The target is a bacterial DUF4258 domain-containing protein. Its binding site spans helices, strands and loops, and is rich in arginine, lysine and histidine.

Target sequence: MKRIYYTPHLELRLELREIPYNLPKNIYQTSKERYFDTETRKLIAVKLVKYKNKIRELTIIYEETEKEIKLITIHPLKIYQKISRIKSGRWQKL

The starting design is a minibinder of 92 residues: GEVIRQARLRTPAPNGNEVTLDVAVFEDGTLEVDIIAPDEDDFADILVPGEVVVVPVSPAVAAALRAALAESPELFEVEVDGNTVTIRRLRQ

All structures and binding effects described here, however plausible, are computed predictions rather than measurements. Each step changes the binder and is compared with the working design, the best one so far.

## Step 1

The variant with Phe26Leu, Val54Thr and Pro56Glu is compared with the starting design, and its predicted binding is far worse. Originally, Phe26 rests against target His9 and Ile72, while Pro56 and, faintly, Val54 meet target Tyr80. The variant cannot be placed reliably. Weakened nonpolar packing is a possible cause, and the changes are dropped.

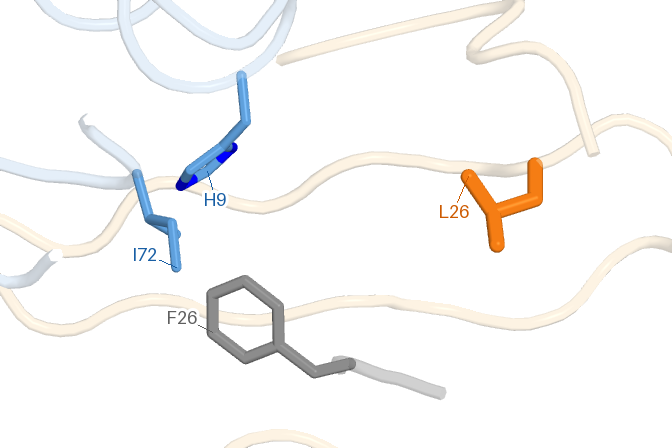
Phe26Leu overlaid on the earlier pose near target His9 and Ile72, with the old side chain gray, the new one orange and target residues blue. Here and below, any dashes link polar atoms that lie close in one sampled model; the text goes by what most predictions agree on, which may be fewer bonds.

## Step 2

Predicted affinity after Gln6Val stands far below that of the working design. Gln6, in the first strand, only grazes target His9 and Leu12, yet valine leaves no dependable binding arrangement. Such light contacts do not explain the loss. Glutamine stays.

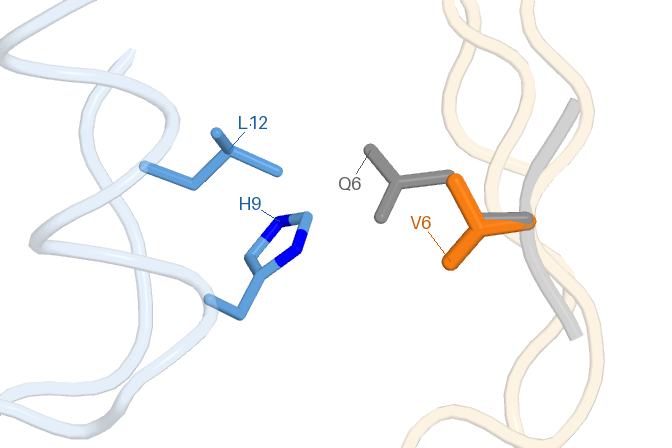
Gln6Val beside target His9 and Leu12.

## Step 3

Under Ala24Ser, modelled binding is better. Both side chains just brush target His9 from the second strand. Serine adds a small hydroxyl that may suit these polar surroundings, although no new contact accounts for the gain. Ser24 enters the working design.

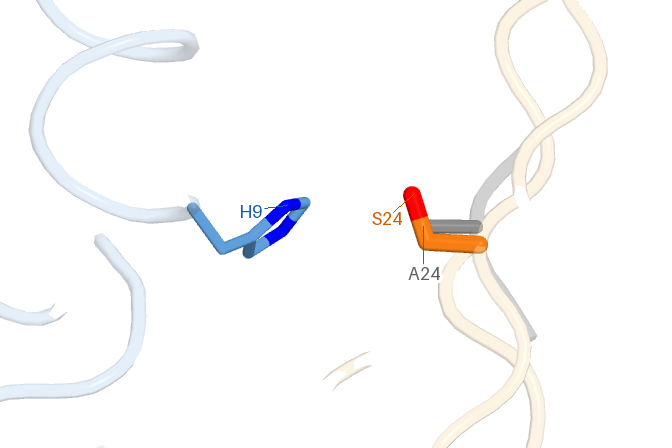
Ala24Ser beside target His9.

## Step 4

The variant with Gln6Thr, Asp22Glu and Ala44Gly is predicted to be a stronger binder. Thr6 makes no lasting contact. Where Asp22 only skimmed target Leu16, the longer Glu22 reaches a salt bridge with target Arg13.

In the fourth strand, Ala44 lay against target His75. Gly44 instead forms a backbone hydrogen bond with it and retains the one to target Gln81, perhaps because removing the methyl lets the backbone approach. The credit cannot be divided, and all three changes are carried forward.

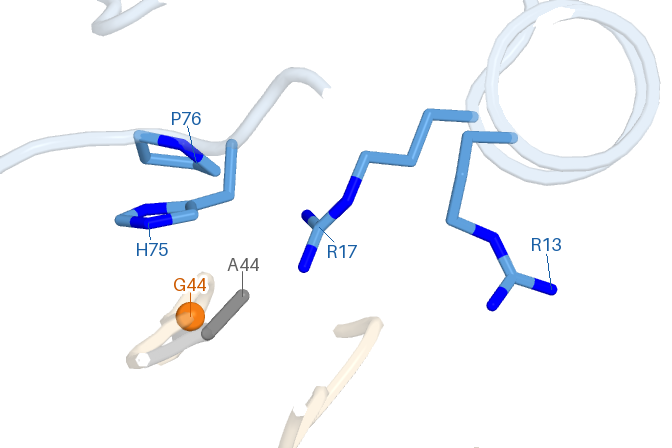
Ala44Gly with target Arg13, Arg17, His75 and Pro76.

## Step 5

Swap in Val3Pro and Val54Thr, and the binder is predicted to end up weaker. Pro3 keeps valine's contact with target His9, and binder Glu2 now engages target Pro8 and His9. Thr54 gains only a faint touch on target Tyr80. Meanwhile, binder Asp39 loses its bonds to target Lys54 and Arg56, which may outweigh the gains. Neither change is kept.

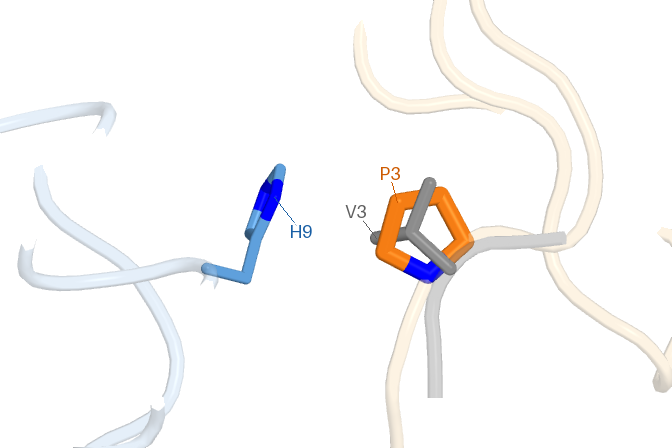
Val3Pro beside target His9.

## Step 6

Set against the working design, the Gly44Asn variant has far worse computed binding. Like the original alanine, asparagine lies against target His75 and bonds through the backbone to target Gln81 alone. This single change suggests that a side chain here obstructs the backbone bond to His75. Glycine stays.

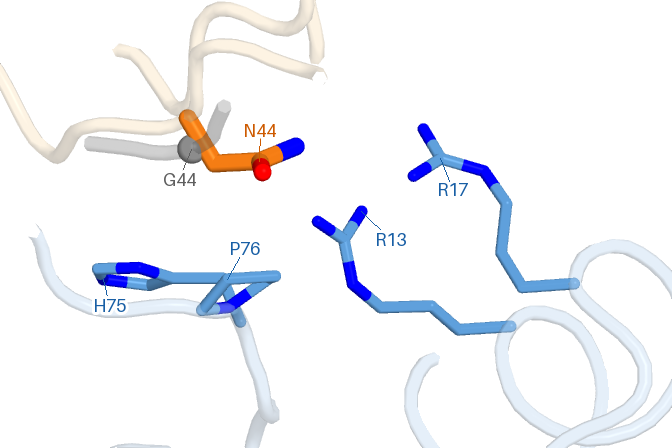
Gly44Asn with target Arg13, Arg17, His75 and Pro76.

## Step 7

After Glu22Arg, Ser24Asn and Asp42Leu, expected affinity falls far below the working design's. Arg22 gives up the salt bridge to target Arg13, and Asn24 only grazes target His9. Leu42 loses the loop aspartate's salt bridge to target Arg17, hydrogen bond to Tyr51 and packing against Pro76, and the binder shifts. Removing two acids and adding a base probably suits this positive surface poorly. The set is discarded.

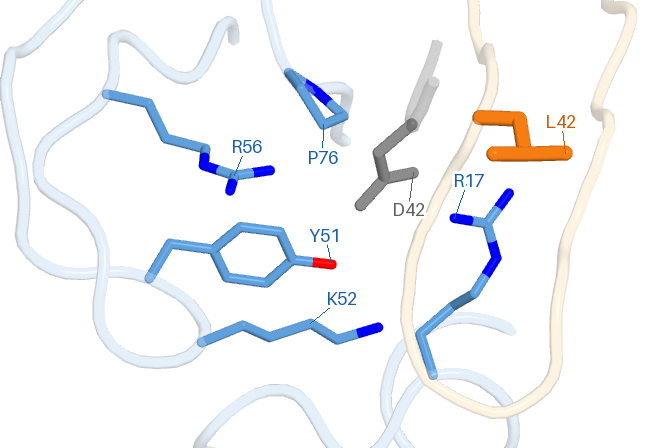
Asp42Leu among target Arg17, Tyr51, Lys52, Arg56 and Pro76.

## Step 8

Under Val3Thr, Asp45Gln and Glu51Gln, predicted binding is far worse. Val3 had touched target His9, both acids had paired with target Arg85, and Glu51 also with target Arg90. No trustworthy placement emerges for the variant. Neutral glutamine cannot form salt bridges, a plausible cause, and the working design stands.

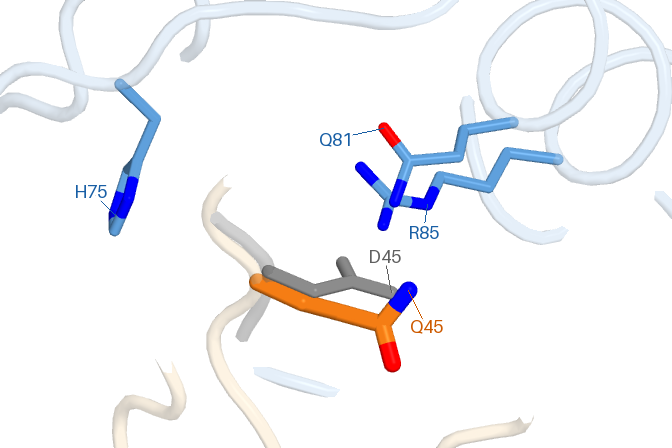
Asp45Gln near target His75, Gln81 and Arg85.

## Step 9

The variant with Thr11Ser, Asp45Ala and Ala60Asp is modelled as a weaker binder. Positions 11 and 60 have no stable target contact before or after. Ala45 trades the salt bridge with target Arg85 for glancing contacts, and bridges to target Lys42 and Lys78 vanish elsewhere. These losses may contribute, and the changes are left behind.

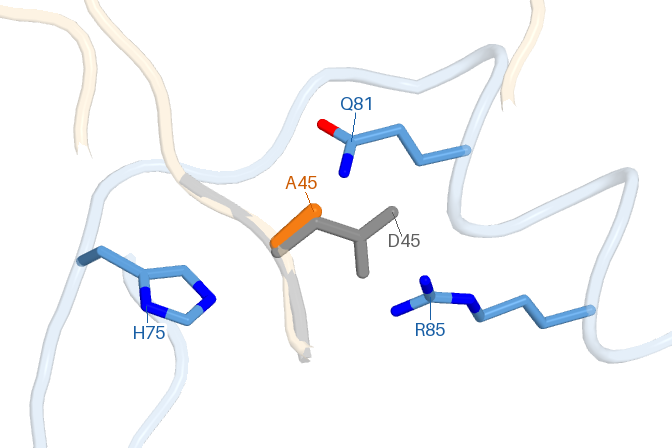
Asp45Ala near target His75, Gln81 and Arg85.

## Step 10

Swap in Val3Pro and Asp45Ala, and the binder comes out stronger in the prediction. Pro3 still rests on target His9, while binder Glu2 now packs against target Pro8 and His9 and hydrogen-bonds to the His9 backbone. Proline's rigid ring may steady this loop. Ala45 again forgoes the bridge to target Arg85.

Both changes are carried forward. Each appeared earlier in a losing combination, so a group's outcome is an unreliable verdict on its members.

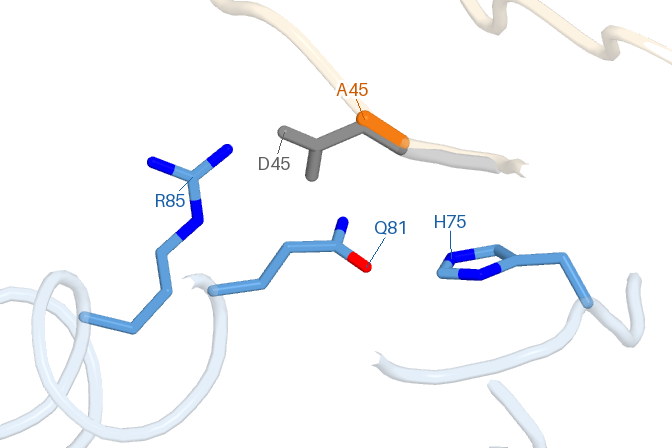
Asp45Ala with target His75, Gln81 and Arg85.

## Step 11

The binder bearing Glu22Asp and Ile36Leu is expected to stick far less well than the working design. The shorter Asp22 switches its salt bridge from target Arg13 to Arg17. In the third strand, Leu36 keeps isoleucine's packing on target Arg17 but not on Leu16, and binder Ile35 loses its backbone bond to Arg17. Even conservative changes seem able to upset the fit, and neither is adopted.

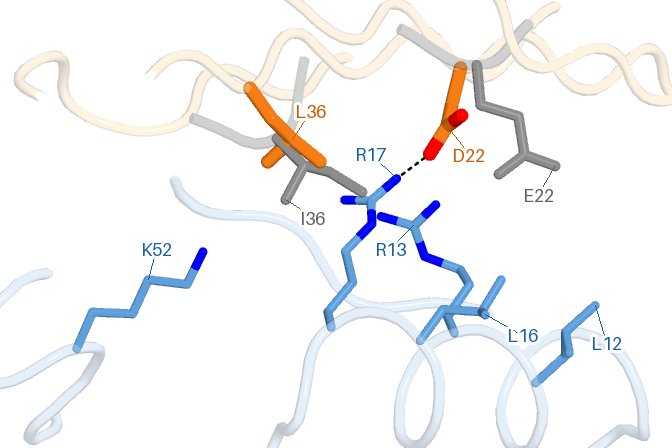
Ile36Leu and Glu22Asp near target Leu12, Arg13, Leu16 and Arg17.

## Step 12

The variant with Glu22Asp and Gly44Ala is weighed against the working design, and its predicted binding is far worse. Asp22 holds the bridge to target Arg13 this time, but Ala44 replaces the backbone bond to target His75 with packing. That echoes the asparagine result, though Asp22 may share the blame. Both are rejected.

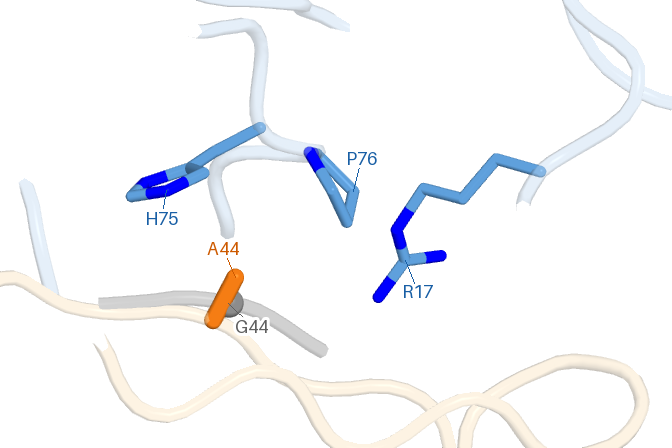
Gly44Ala with target Arg17, His75 and Pro76.

## Step 13

Computed affinity after Ser24Ala and Ala45Gly stands far below that of the working design. Position 24 still skims target His9 and Arg13, and position 45 target His75 and Gln81, so these contacts explain little. One change undoes an earlier gain, and the glycine may loosen the fourth strand beside Gly44. Ser24 and Ala45 remain.

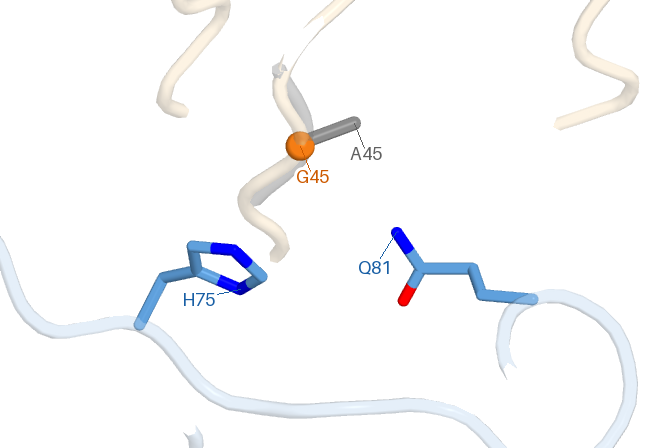
Ala45Gly near target His75 and Gln81.

## Step 14

Under Pro3Glu, Glu22Asp and Ile46Thr, modelled binding is far worse. Asp22 preserves the bridge to target Arg13, and Thr46 the backbone bonds to target Arg85 and Arg90. Glu3 adds a hydrogen bond to target His9, but binder Glu2 loses its hold on target Pro8 and His9. This fits the idea that proline positions its neighbour. None of the changes is kept.

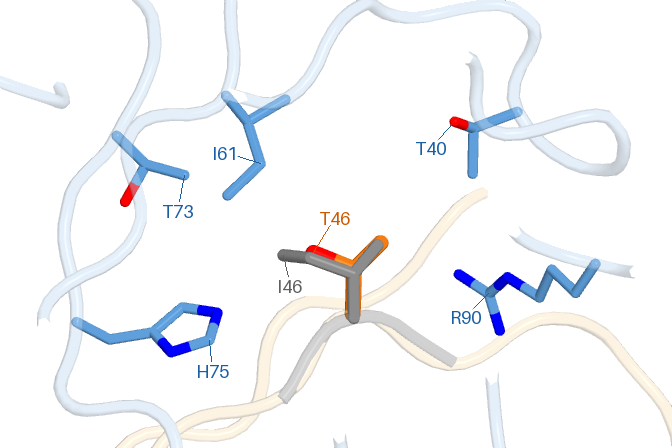
Ile46Thr among target Thr40, Ile61, Thr73, His75 and Arg90.

## Step 15

The variant with Glu32Asp and Ala45Leu is a weaker binder by prediction. Asp32 retains glutamate's hydrogen bonds to target His9 and Thr73 and adds bonds to target His75 and Arg13. Leu45 makes no more contact than alanine did. Elsewhere, binder Glu40 loses its bridge to target Lys78. The contacts give no clear explanation, and the working design is unchanged.

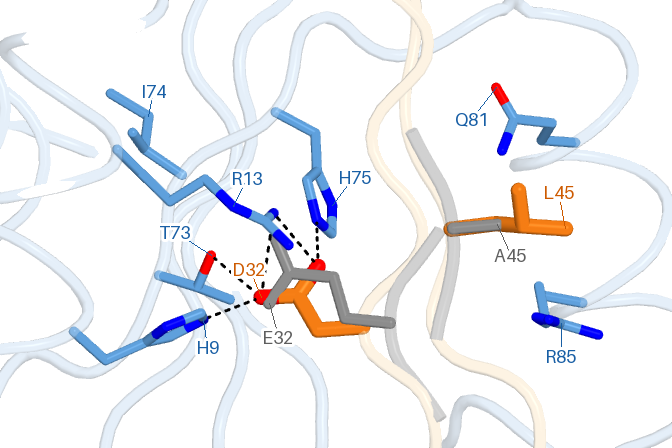
Glu32Asp and Ala45Leu with target His9, Arg13, Thr73, His75 and Gln81.

## Step 16

Swap in Glu2Arg and Ile46Thr, and the modelled binder ends up far weaker. Arg2 abandons glutamate's contacts with target Pro8 and His9 and brings positive charge toward a basic target. Thr46 again keeps the backbone bonds to target Arg85 and Arg90, though its smaller, more polar side chain could carry its own cost. Both are dropped.

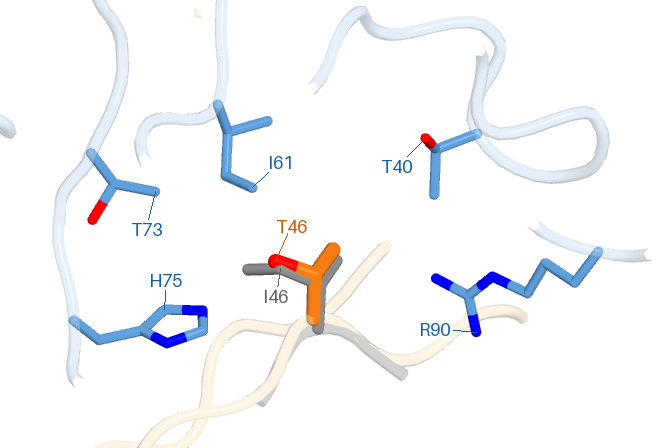
Ile46Thr near target Thr40, Ile61, Thr73, His75 and Arg90.

## Step 17

The binder bearing Glu32Leu, Ile35Tyr and Ile36Val is predicted to hold the target far less well. Leu32 touches target His9 and Thr73, but its side chain cannot hydrogen-bond to them. Tyr35 loses the backbone bond to target Arg17, while Val36 preserves the packing on target Leu16 and Arg17. The missing polar bonds are a likely cause, and the third strand stays as it was.

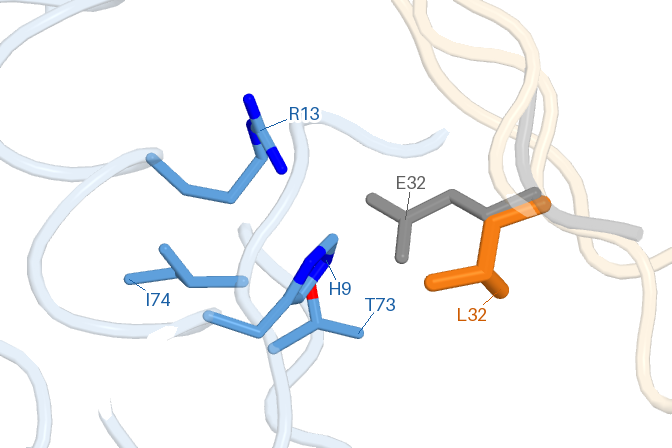
Glu32Leu with target His9, Arg13, Thr73 and Ile74.

## Step 18

The variant with Glu2Pro, Ala45Asp and Ile46Glu is compared with the working design, and its computed binding is far worse. Beforehand, Glu2 engages target Pro8 and His9, Ala45 brushes target His75 and Gln81, and Ile46 makes backbone bonds to target Arg85 and Arg90. The variant's placement is too uncertain to show new contacts or reveal a cause, and it is set aside.

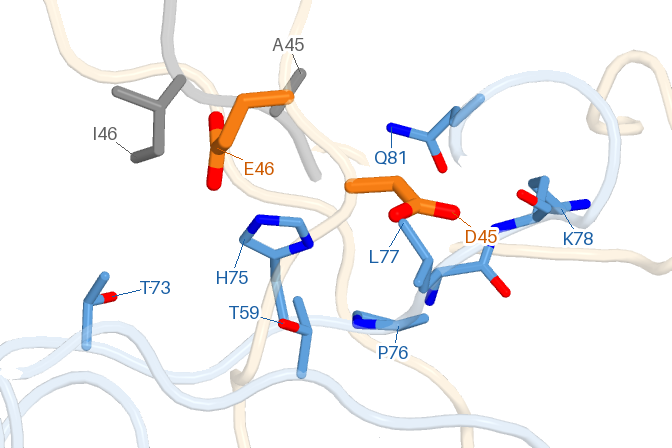
Ile46Glu and Ala45Asp overlaid on the earlier pose near target Thr73, His75, Pro76 and Gln81.

## What the target wants

The best design is the one from step 10, predicted to bind far better than the start, with a confidently modelled interface. It carries Val3Pro, Gln6Thr, Asp22Glu, Ala24Ser, Ala44Gly and Asp45Ala.

Final sequence: GEPIRTARLRTPAPNGNEVTLEVSVFEDGTLEVDIIAPDEDDFGAILVPGEVVVVPVSPAVAAALRAALAESPELFEVEVDGNTVTIRRLRQ

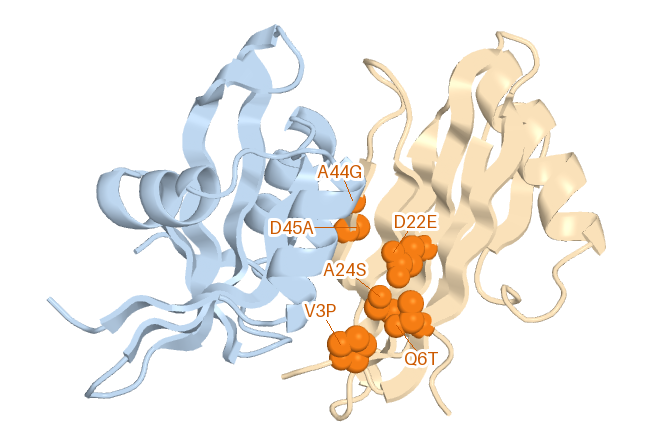
The whole final complex, with the target pale blue, the binder pale orange and side chains that differ from the start as orange spheres.

The predictions favor well-placed acids facing the target's basic residues. Binder Glu22, Asp34 and Asp42 cover target Arg13 and Arg17, binder Asp39 and Glu40 meet target Lys54 and Lys78, and binder Glu51 pairs with target Arg85 and Arg90. Not every salt bridge is needed, since the best design has alanine at position 45.

They also favor glycine at binder position 44 for backbone bonding to target His75 and Gln81, serine over alanine at 24, and glutamate at 32 for hydrogen bonds to target His9 and Thr73. Binder Glu2, Pro3 and Phe26 gather around target His9, while isoleucines at 35, 36 and 46 supply backbone bonds or packing.

The clearest changes to avoid, each tested alone, are asparagine at 44 and valine at 6. Combined changes argue more tentatively against shortening Glu22, removing several acids together, or making position 46 polar.